The target was cytokinin riboside 5'-monophosphate phosphoribohydrolase from Alphaproteobacteria.

Target sequence: MIKNKNINVCVFCGSKQGNKPCFLNNAKKLGYSISENKWNLVYGGGNQGLMGSLVDGFDSSRGDVISVVPISLNNKKILYENVSKKILVKNLLLRKQKMINLSDIIITLPGGFGTLDELLDILALNYLGIKKKKIIILNINKYWDPLKKLIENMKGYEFIDDLEKCNFYFFDTVDKTIKFIKNNL

Starting minibinder sequence: SYNIEKDFVKIMKNIIEYAKDLYKKFPYSKEEREEQVEIIFEHYAKDYPEEFYLIFRKRFEKKKEELVNL

The two are predicted to dock like this:
Amino acid sequence: MIKNKNINVCVFCGSKQGNKPCFLNNAKKLGYSISENKWNLVYGGGNQGLMGSLVDGFDSSRGDVISVVPISLNNKKILYENVSKKILVKNLLLRKQKMINLSDIIITLPGGFGTLDELLDILALNYLGIKKKKIIILNINKYWDPLKKLIENMKGYEFIDDLEKCNFYFFDTVDKTIKFIKNNL
Amino acid sequence: SYNIEKDFVKIMKNIIEYAKDLYKKFPYSKEEREEQVEIIFEHYAKDYPEEFYLIFRKRFEKKKEELVNL
């Protein structure tokens, strides 16, 4: 397997911190671990909650932070300004598409509707054969267990039939996530 | 009401100011600058009536290389 030193890891995550310290702590650890491996981070540009903690953990001396930002939100106080590059897009729909297109692998941290929207978008694109991105669902504190059950329900009721096409993997720790990425470069 | 000359000058001043600030802050390839100025143009021009937008679009295309090289 050929090692790619400049891989782009896209992270979908919430703009809020949640109700347990482990969410922020693991987001920060993920940011550090991505940079420790000299990978780049692609994310939505926010400075609050898990988004902020993710970038706070990232050592920008080892890799680049690339934010993808709708122009209508640019220069707002909610943006993380100390990034390596900011890519402007026309709207939230194109933000998702650009983030996916820039990424070599995708990790989903806990989050709300926006995070779930991003995750489901790439799962559907993989299922339809339009994309082939590896998707890690980082299931901190079992946050995504209800999603896991929902997906099992979709299969059980025969609304989906080939989950391997979706190309997703559940891990419960940052360390397992990083090990998987290293083994699948 | 809208004025073709005055409004286009305003749009171009806004694009130049925005692009210069953006280029100062971040490194971009020529191709990336082309994408960025296109998005900035749309941001300032999208709410004009269609007949004004089409005129501004045509004029913007003539100026685009200049904007990329700022």

Every structure and every effect on binding described here was computed, not measured.

## Design 1: E32L

The binder's E32, on helix 2, formed a salt bridge with target K85. Once the binder took on E32L, its predicted engagement was severely impaired, and the starting sequence remained the current lead. The variant could not be placed reliably on the target. Leucine cannot pair with a lysine's charge, so the missing salt bridge was a likely cause.

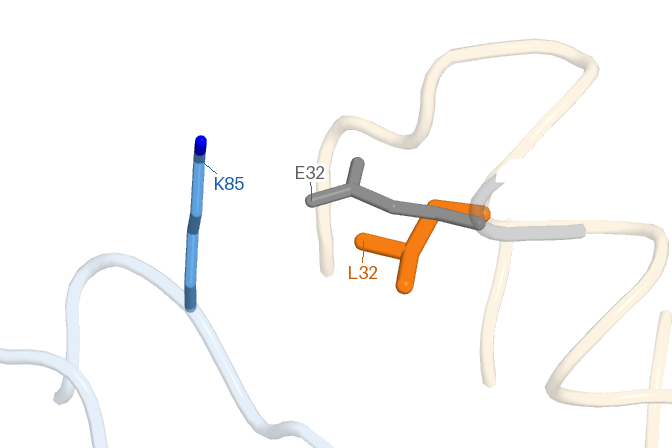
E32L beside target K85, with the old side chain in gray, the new one in orange and the target residue in blue. These views use one predicted model apiece and draw its polar contacts as dashes; only those that persist from model to model count as bonds in the text.

## Design 2: E35A

One turn along the binder's helix, E35 paired with target K98. The affinity forecast for E35A was a decline from the current lead, so the swap was dropped. Again, no trustworthy bound arrangement emerged. Removing a negative charge near the target's lysines may have weakened the attraction.

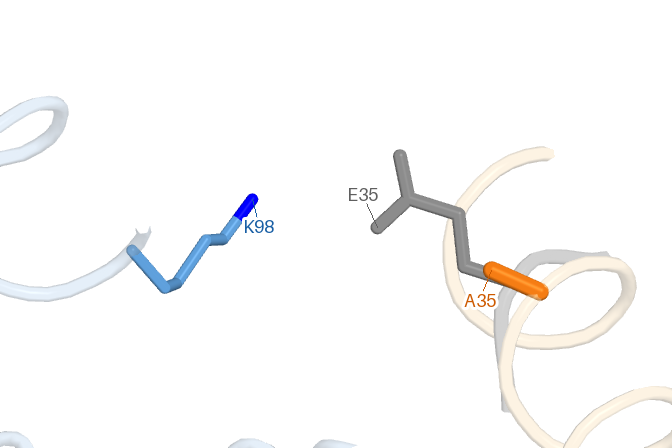
E35A beside target K98.

## Design 3: Q36N

Binder Q36, on helix 2, lay against target L88 and hydrogen-bonded to its backbone. In predicted binding, Q36N against the current lead was a tie, and glutamine stayed.

The shorter asparagine only grazed L88. Binder Y18 and L22 lost their contact with it, Y18 settled against target N74, and binder E35 lost its bridge to target K98. The contacts did not explain the tie, but it suggested that this bridge was not always essential.

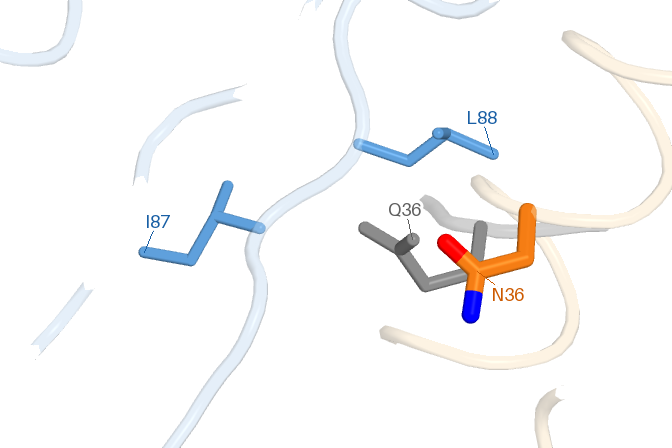
Q36N with target I87 and L88.

## Design 4: Y18M

On the binder's helix 1, Y18 touched target I71 and L88 and hydrogen-bonded to target N74. Carrying Y18M, the binder was predicted to bind better, and it became the current lead.

Methionine kept only the I71 contact, so added contacts could not account for the gain. Perhaps tyrosine's hydroxyl suited this greasy patch poorly: a hydrogen bond does not always repay the cost of taking a polar group out of water.

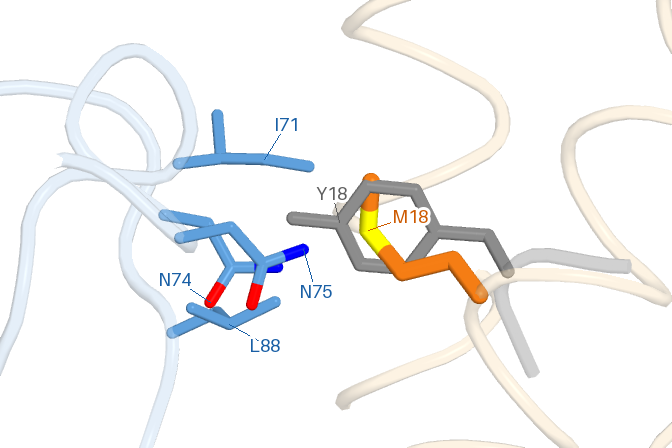
Y18M among target I71, N74, N75 and L88.

## Design 5: F26Y

In the binder's loop, F26 rested along target V83, S84, K85 and K86. With F26Y, engagement was expected to be enhanced, and the swap joined Y18M in the current lead.

Tyrosine gave up S84, kept the other contacts, and hydrogen-bonded to both the backbone and side chain of target E81. Binder E32 also nestled against K85. The likely benefit was a hydroxyl that found polar partners while the ring went on packing.

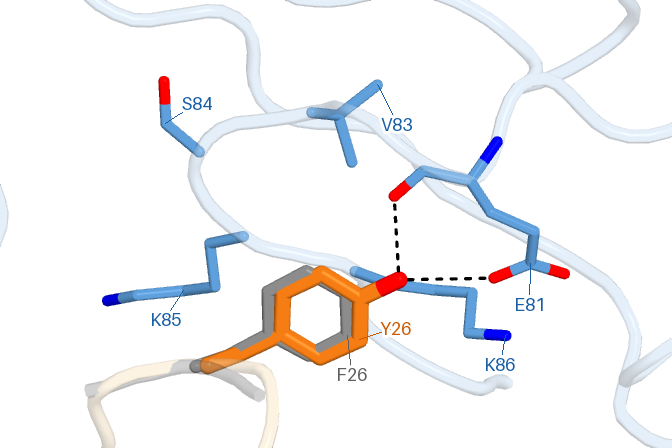
F26Y with target E81, V83, S84, K85 and K86.

## Design 6: E35P

Binder E35 still formed its salt bridge with target K98. The modelled affinity for E35P showed a decline from the current lead, and glutamate was retained.

Proline made no lasting contact, and binder E32, Q36 and I39 lost packing against target K85, I87 and K90, respectively. Like alanine, proline removed the charge, a plausible common cause. Lacking a backbone NH, it may also have disturbed the helix.

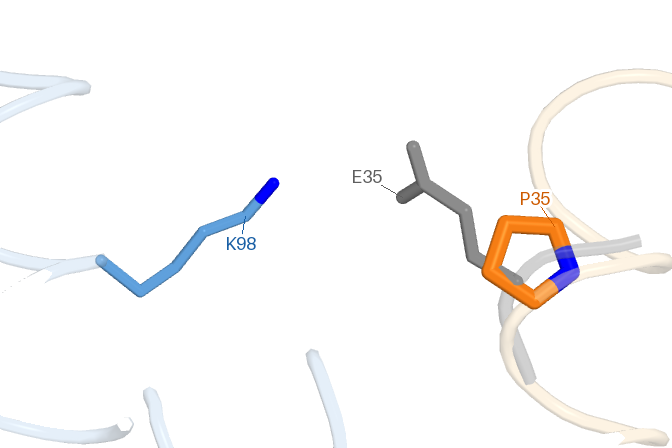
E35P beside target K98.

## Design 7: E42D

Binder E42, further along helix 2, had no consistent partner on the target. The computed comparison of E42D with the current lead ended level, and the swap was left out. Aspartate did form a salt bridge with target K90. Such pairs often add little when water already satisfies both charges, which may have applied here.

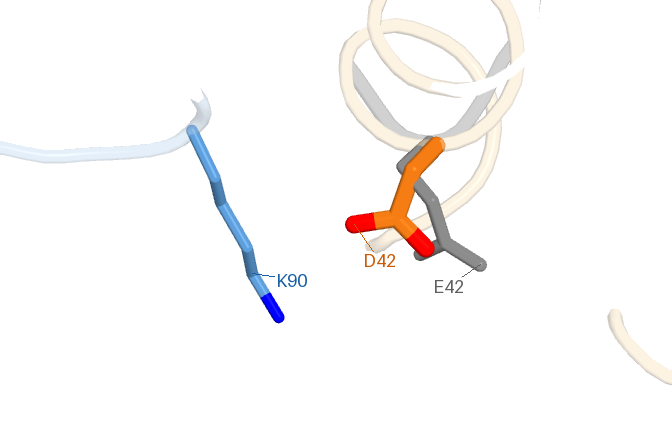
E42D beside target K90.

## Design 8: K63R

K63, on the binder's helix 3, made no sustained contact with the target. Carrying K63R, the binder was unchanged in predicted binding, so the current lead stood. Arginine found no partner either, as might be expected away from the interface. Binder I39 lost touch with target K90 at no evident cost.

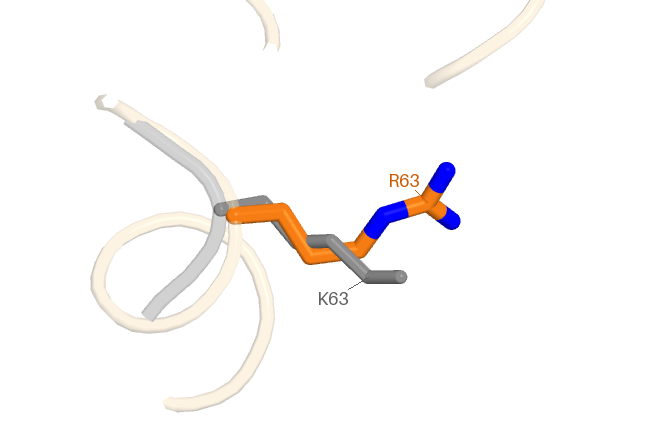
K63R, with no target residue close enough to be drawn.

## Design 9: E5D

Binder E5, early in helix 1, also lacked a regular target contact. When the binder took on E5D, its modelled engagement was preserved, and the swap was not adopted. Aspartate likewise engaged nothing, so shortening the side chain while keeping its charge probably mattered little.

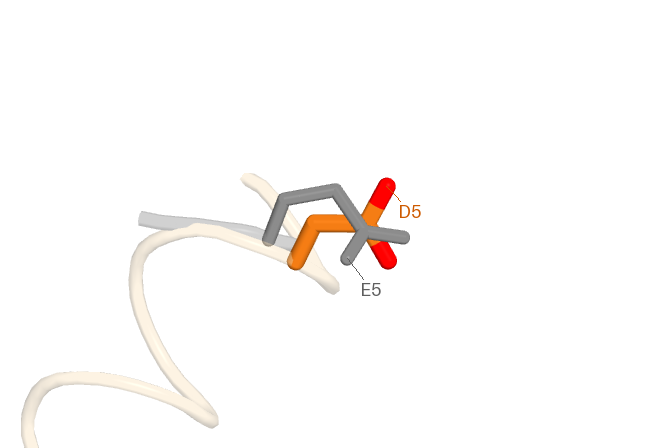
E5D, with no target residue near enough to show.

## Design 10: I40Y

In the current lead, I40 on helix 2 leaned on target I71. Predicted affinity fell with I40Y, and isoleucine stayed.

Tyrosine met target L88 instead, while binder Q36 and I39 lost their respective contacts with target I87 and K90. The larger ring may have nudged the helix out of its close fit.

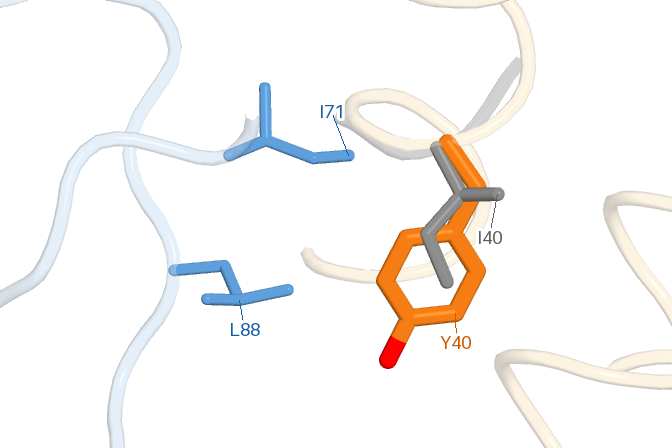
I40Y with target I71 and L88.

## Design 11: L22V

Binder L22, on helix 1, sat against target L88. Between L22V and the current lead, the predicted binding advantage went to the lead by a wide margin.

Valine still reached L88, but binder Y26 lost a hydrogen bond to target E81, and binder E32 and Q36 lost packing against target K85 and I87. Valine is shorter than leucine and less comfortable in a helix, so it may have shifted the neighboring interface.

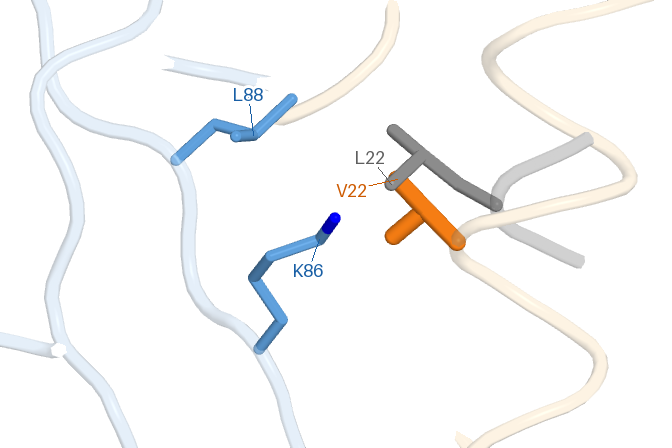
L22V with target K86 and L88.

## Design 12: Q36G

Binder Q36 now touched target I87 as well as L88, and still hydrogen-bonded to the L88 backbone. Carrying Q36G, the binder was greatly impaired in predicted binding, and the current lead was kept.

No dependable complex emerged. Since asparagine had been tolerated earlier, the likely trouble was losing the side chain altogether, along with glycine's tendency to loosen helices.

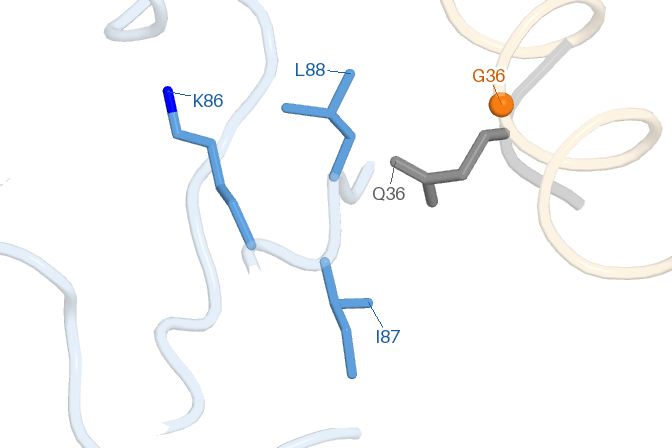
Q36G with target K86, I87 and L88.

## Design 13: I39V

Binder I39, on helix 2, contacted target I71, L88, V89 and K90. With I39V, engagement was predicted to be enhanced, making Y18M+F26Y+I39V the current lead.

Valine kept all those partners, and binder E42 came to rest against K90. Trimming one carbon may have let the helix seat more comfortably without sacrificing hydrophobic contact.

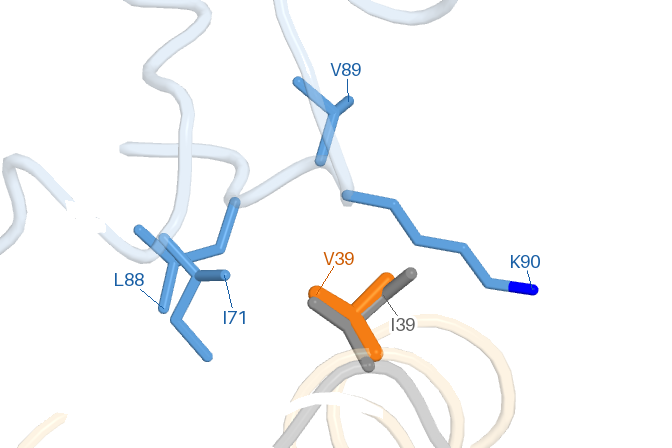
I39V among target I71, L88, V89 and K90.

## Design 14: Y28W

The binder's loop residue Y28 lay against target K85 and hydrogen-bonded to the backbone of target K86. The affinity forecast for Y28W was a steep decline from the current lead, and tyrosine stayed.

Tryptophan made the same contacts, which left the loss unexplained. Its bulkier ring might have achieved them only by straining the loop.

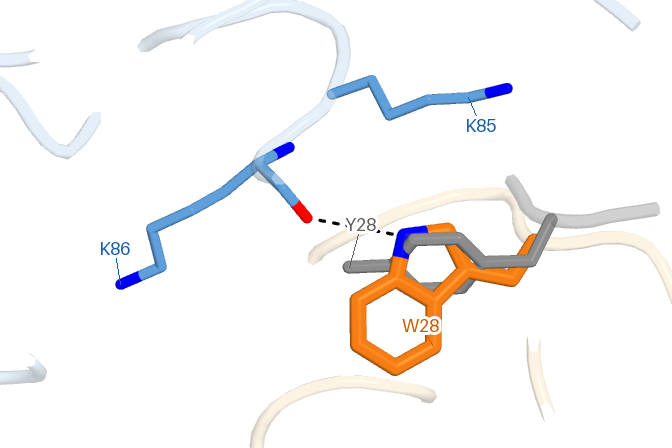
Y28W with target K85 and K86.

## Design 15: M18F

Binder M18 touched only target I71. M18F against the current lead was a tie in computed binding, so methionine was carried forward.

Phenylalanine reached target I71, N74 and L88, but binder Q36 lost target I87 and binder I40 lost I71. These changes may have cancelled. The tolerance of a ring also fitted the idea that the original tyrosine's drawback was its hydroxyl.

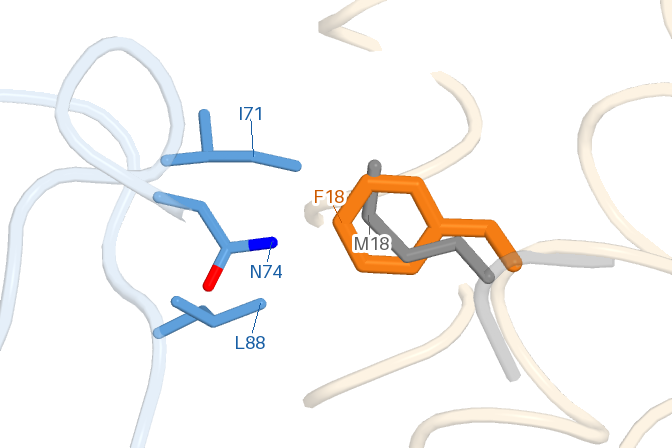
M18F with target I71, N74 and L88.

## Design 16: H43F

Binder H43, on helix 2, rested on target I71. Carrying H43F, the binder matched the current lead in predicted binding, and histidine stayed.

Phenylalanine kept I71 and added target S72, while binder E42 lost its contact with target K90. Either flat ring seemed adequate for covering I71.

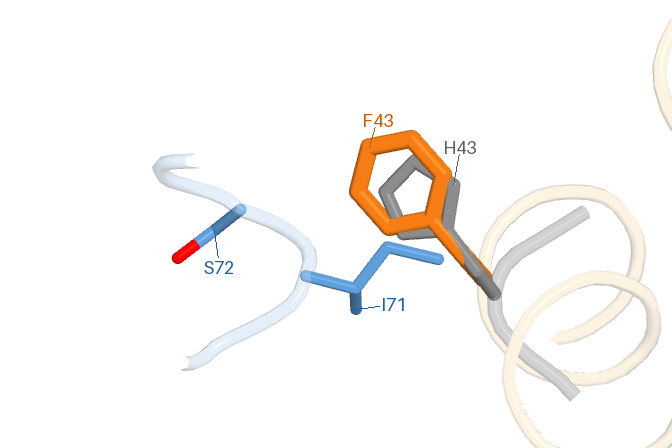
H43F with target I71 and S72.

## Design 17: E42D

E42D came up again, now with binder E42 lying against target K90. Engagement was once more expected to be preserved, and the current lead did not change. Aspartate also lay against K90, this time without a salt bridge, suggesting that the acid's length mattered little.

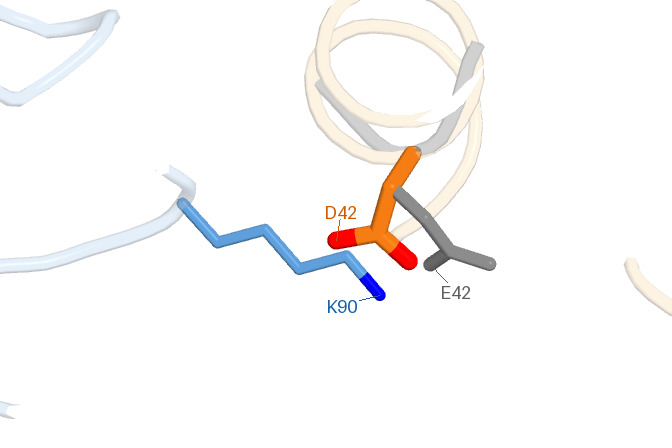
E42D beside target K90.

## The best design

The best design carried Y18M+F26Y+I39V. It was predicted to bind far better than the starting minibinder, and its interface was modelled with confidence.

Final sequence: SYNIEKDFVKIMKNIIEMAKDLYKKYPYSKEEREEQVEVIFEHYAKDYPEEFYLIFRKRFEKKKEELVNL

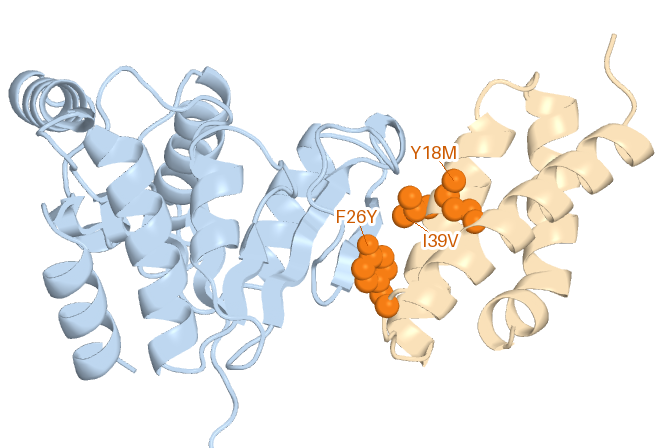
The whole final complex, with the target in pale blue, the binder in pale orange and the side chains changed by Y18M+F26Y+I39V as orange spheres.

## What this target wants from a binder

The predictions favored well-fitted hydrophobic side chains over target I71, L88 and V89. On the binder, that meant methionine or phenylalanine at 18, leucine at 22, valine at 39, isoleucine at 40, and histidine or phenylalanine at 43. Size preferences were local: a smaller side chain helped at 39 but was very costly at 22.

Along the target's stretch from E81 to L88, the predictions favored side chains that combined packing with hydrogen bonds. Binder Y26 reached target E81, while binder Y28 and Q36 bonded to the backbone of target K86 and L88, although asparagine was tolerated at 36. Glutamates at binder 32 and 35 were preferred opposite target K85 and K98. Conservative swaps at binder 5, 42 and 63 made little difference.

The predictions argued against removing the charge at binder 32 or 35, putting proline at 35 or glycine at 36, shortening 22, or enlarging 28 or 40. Contacts alone were an unreliable guide, since predicted binding improved when Y18M gave some up and fell sharply when Y28W kept them all.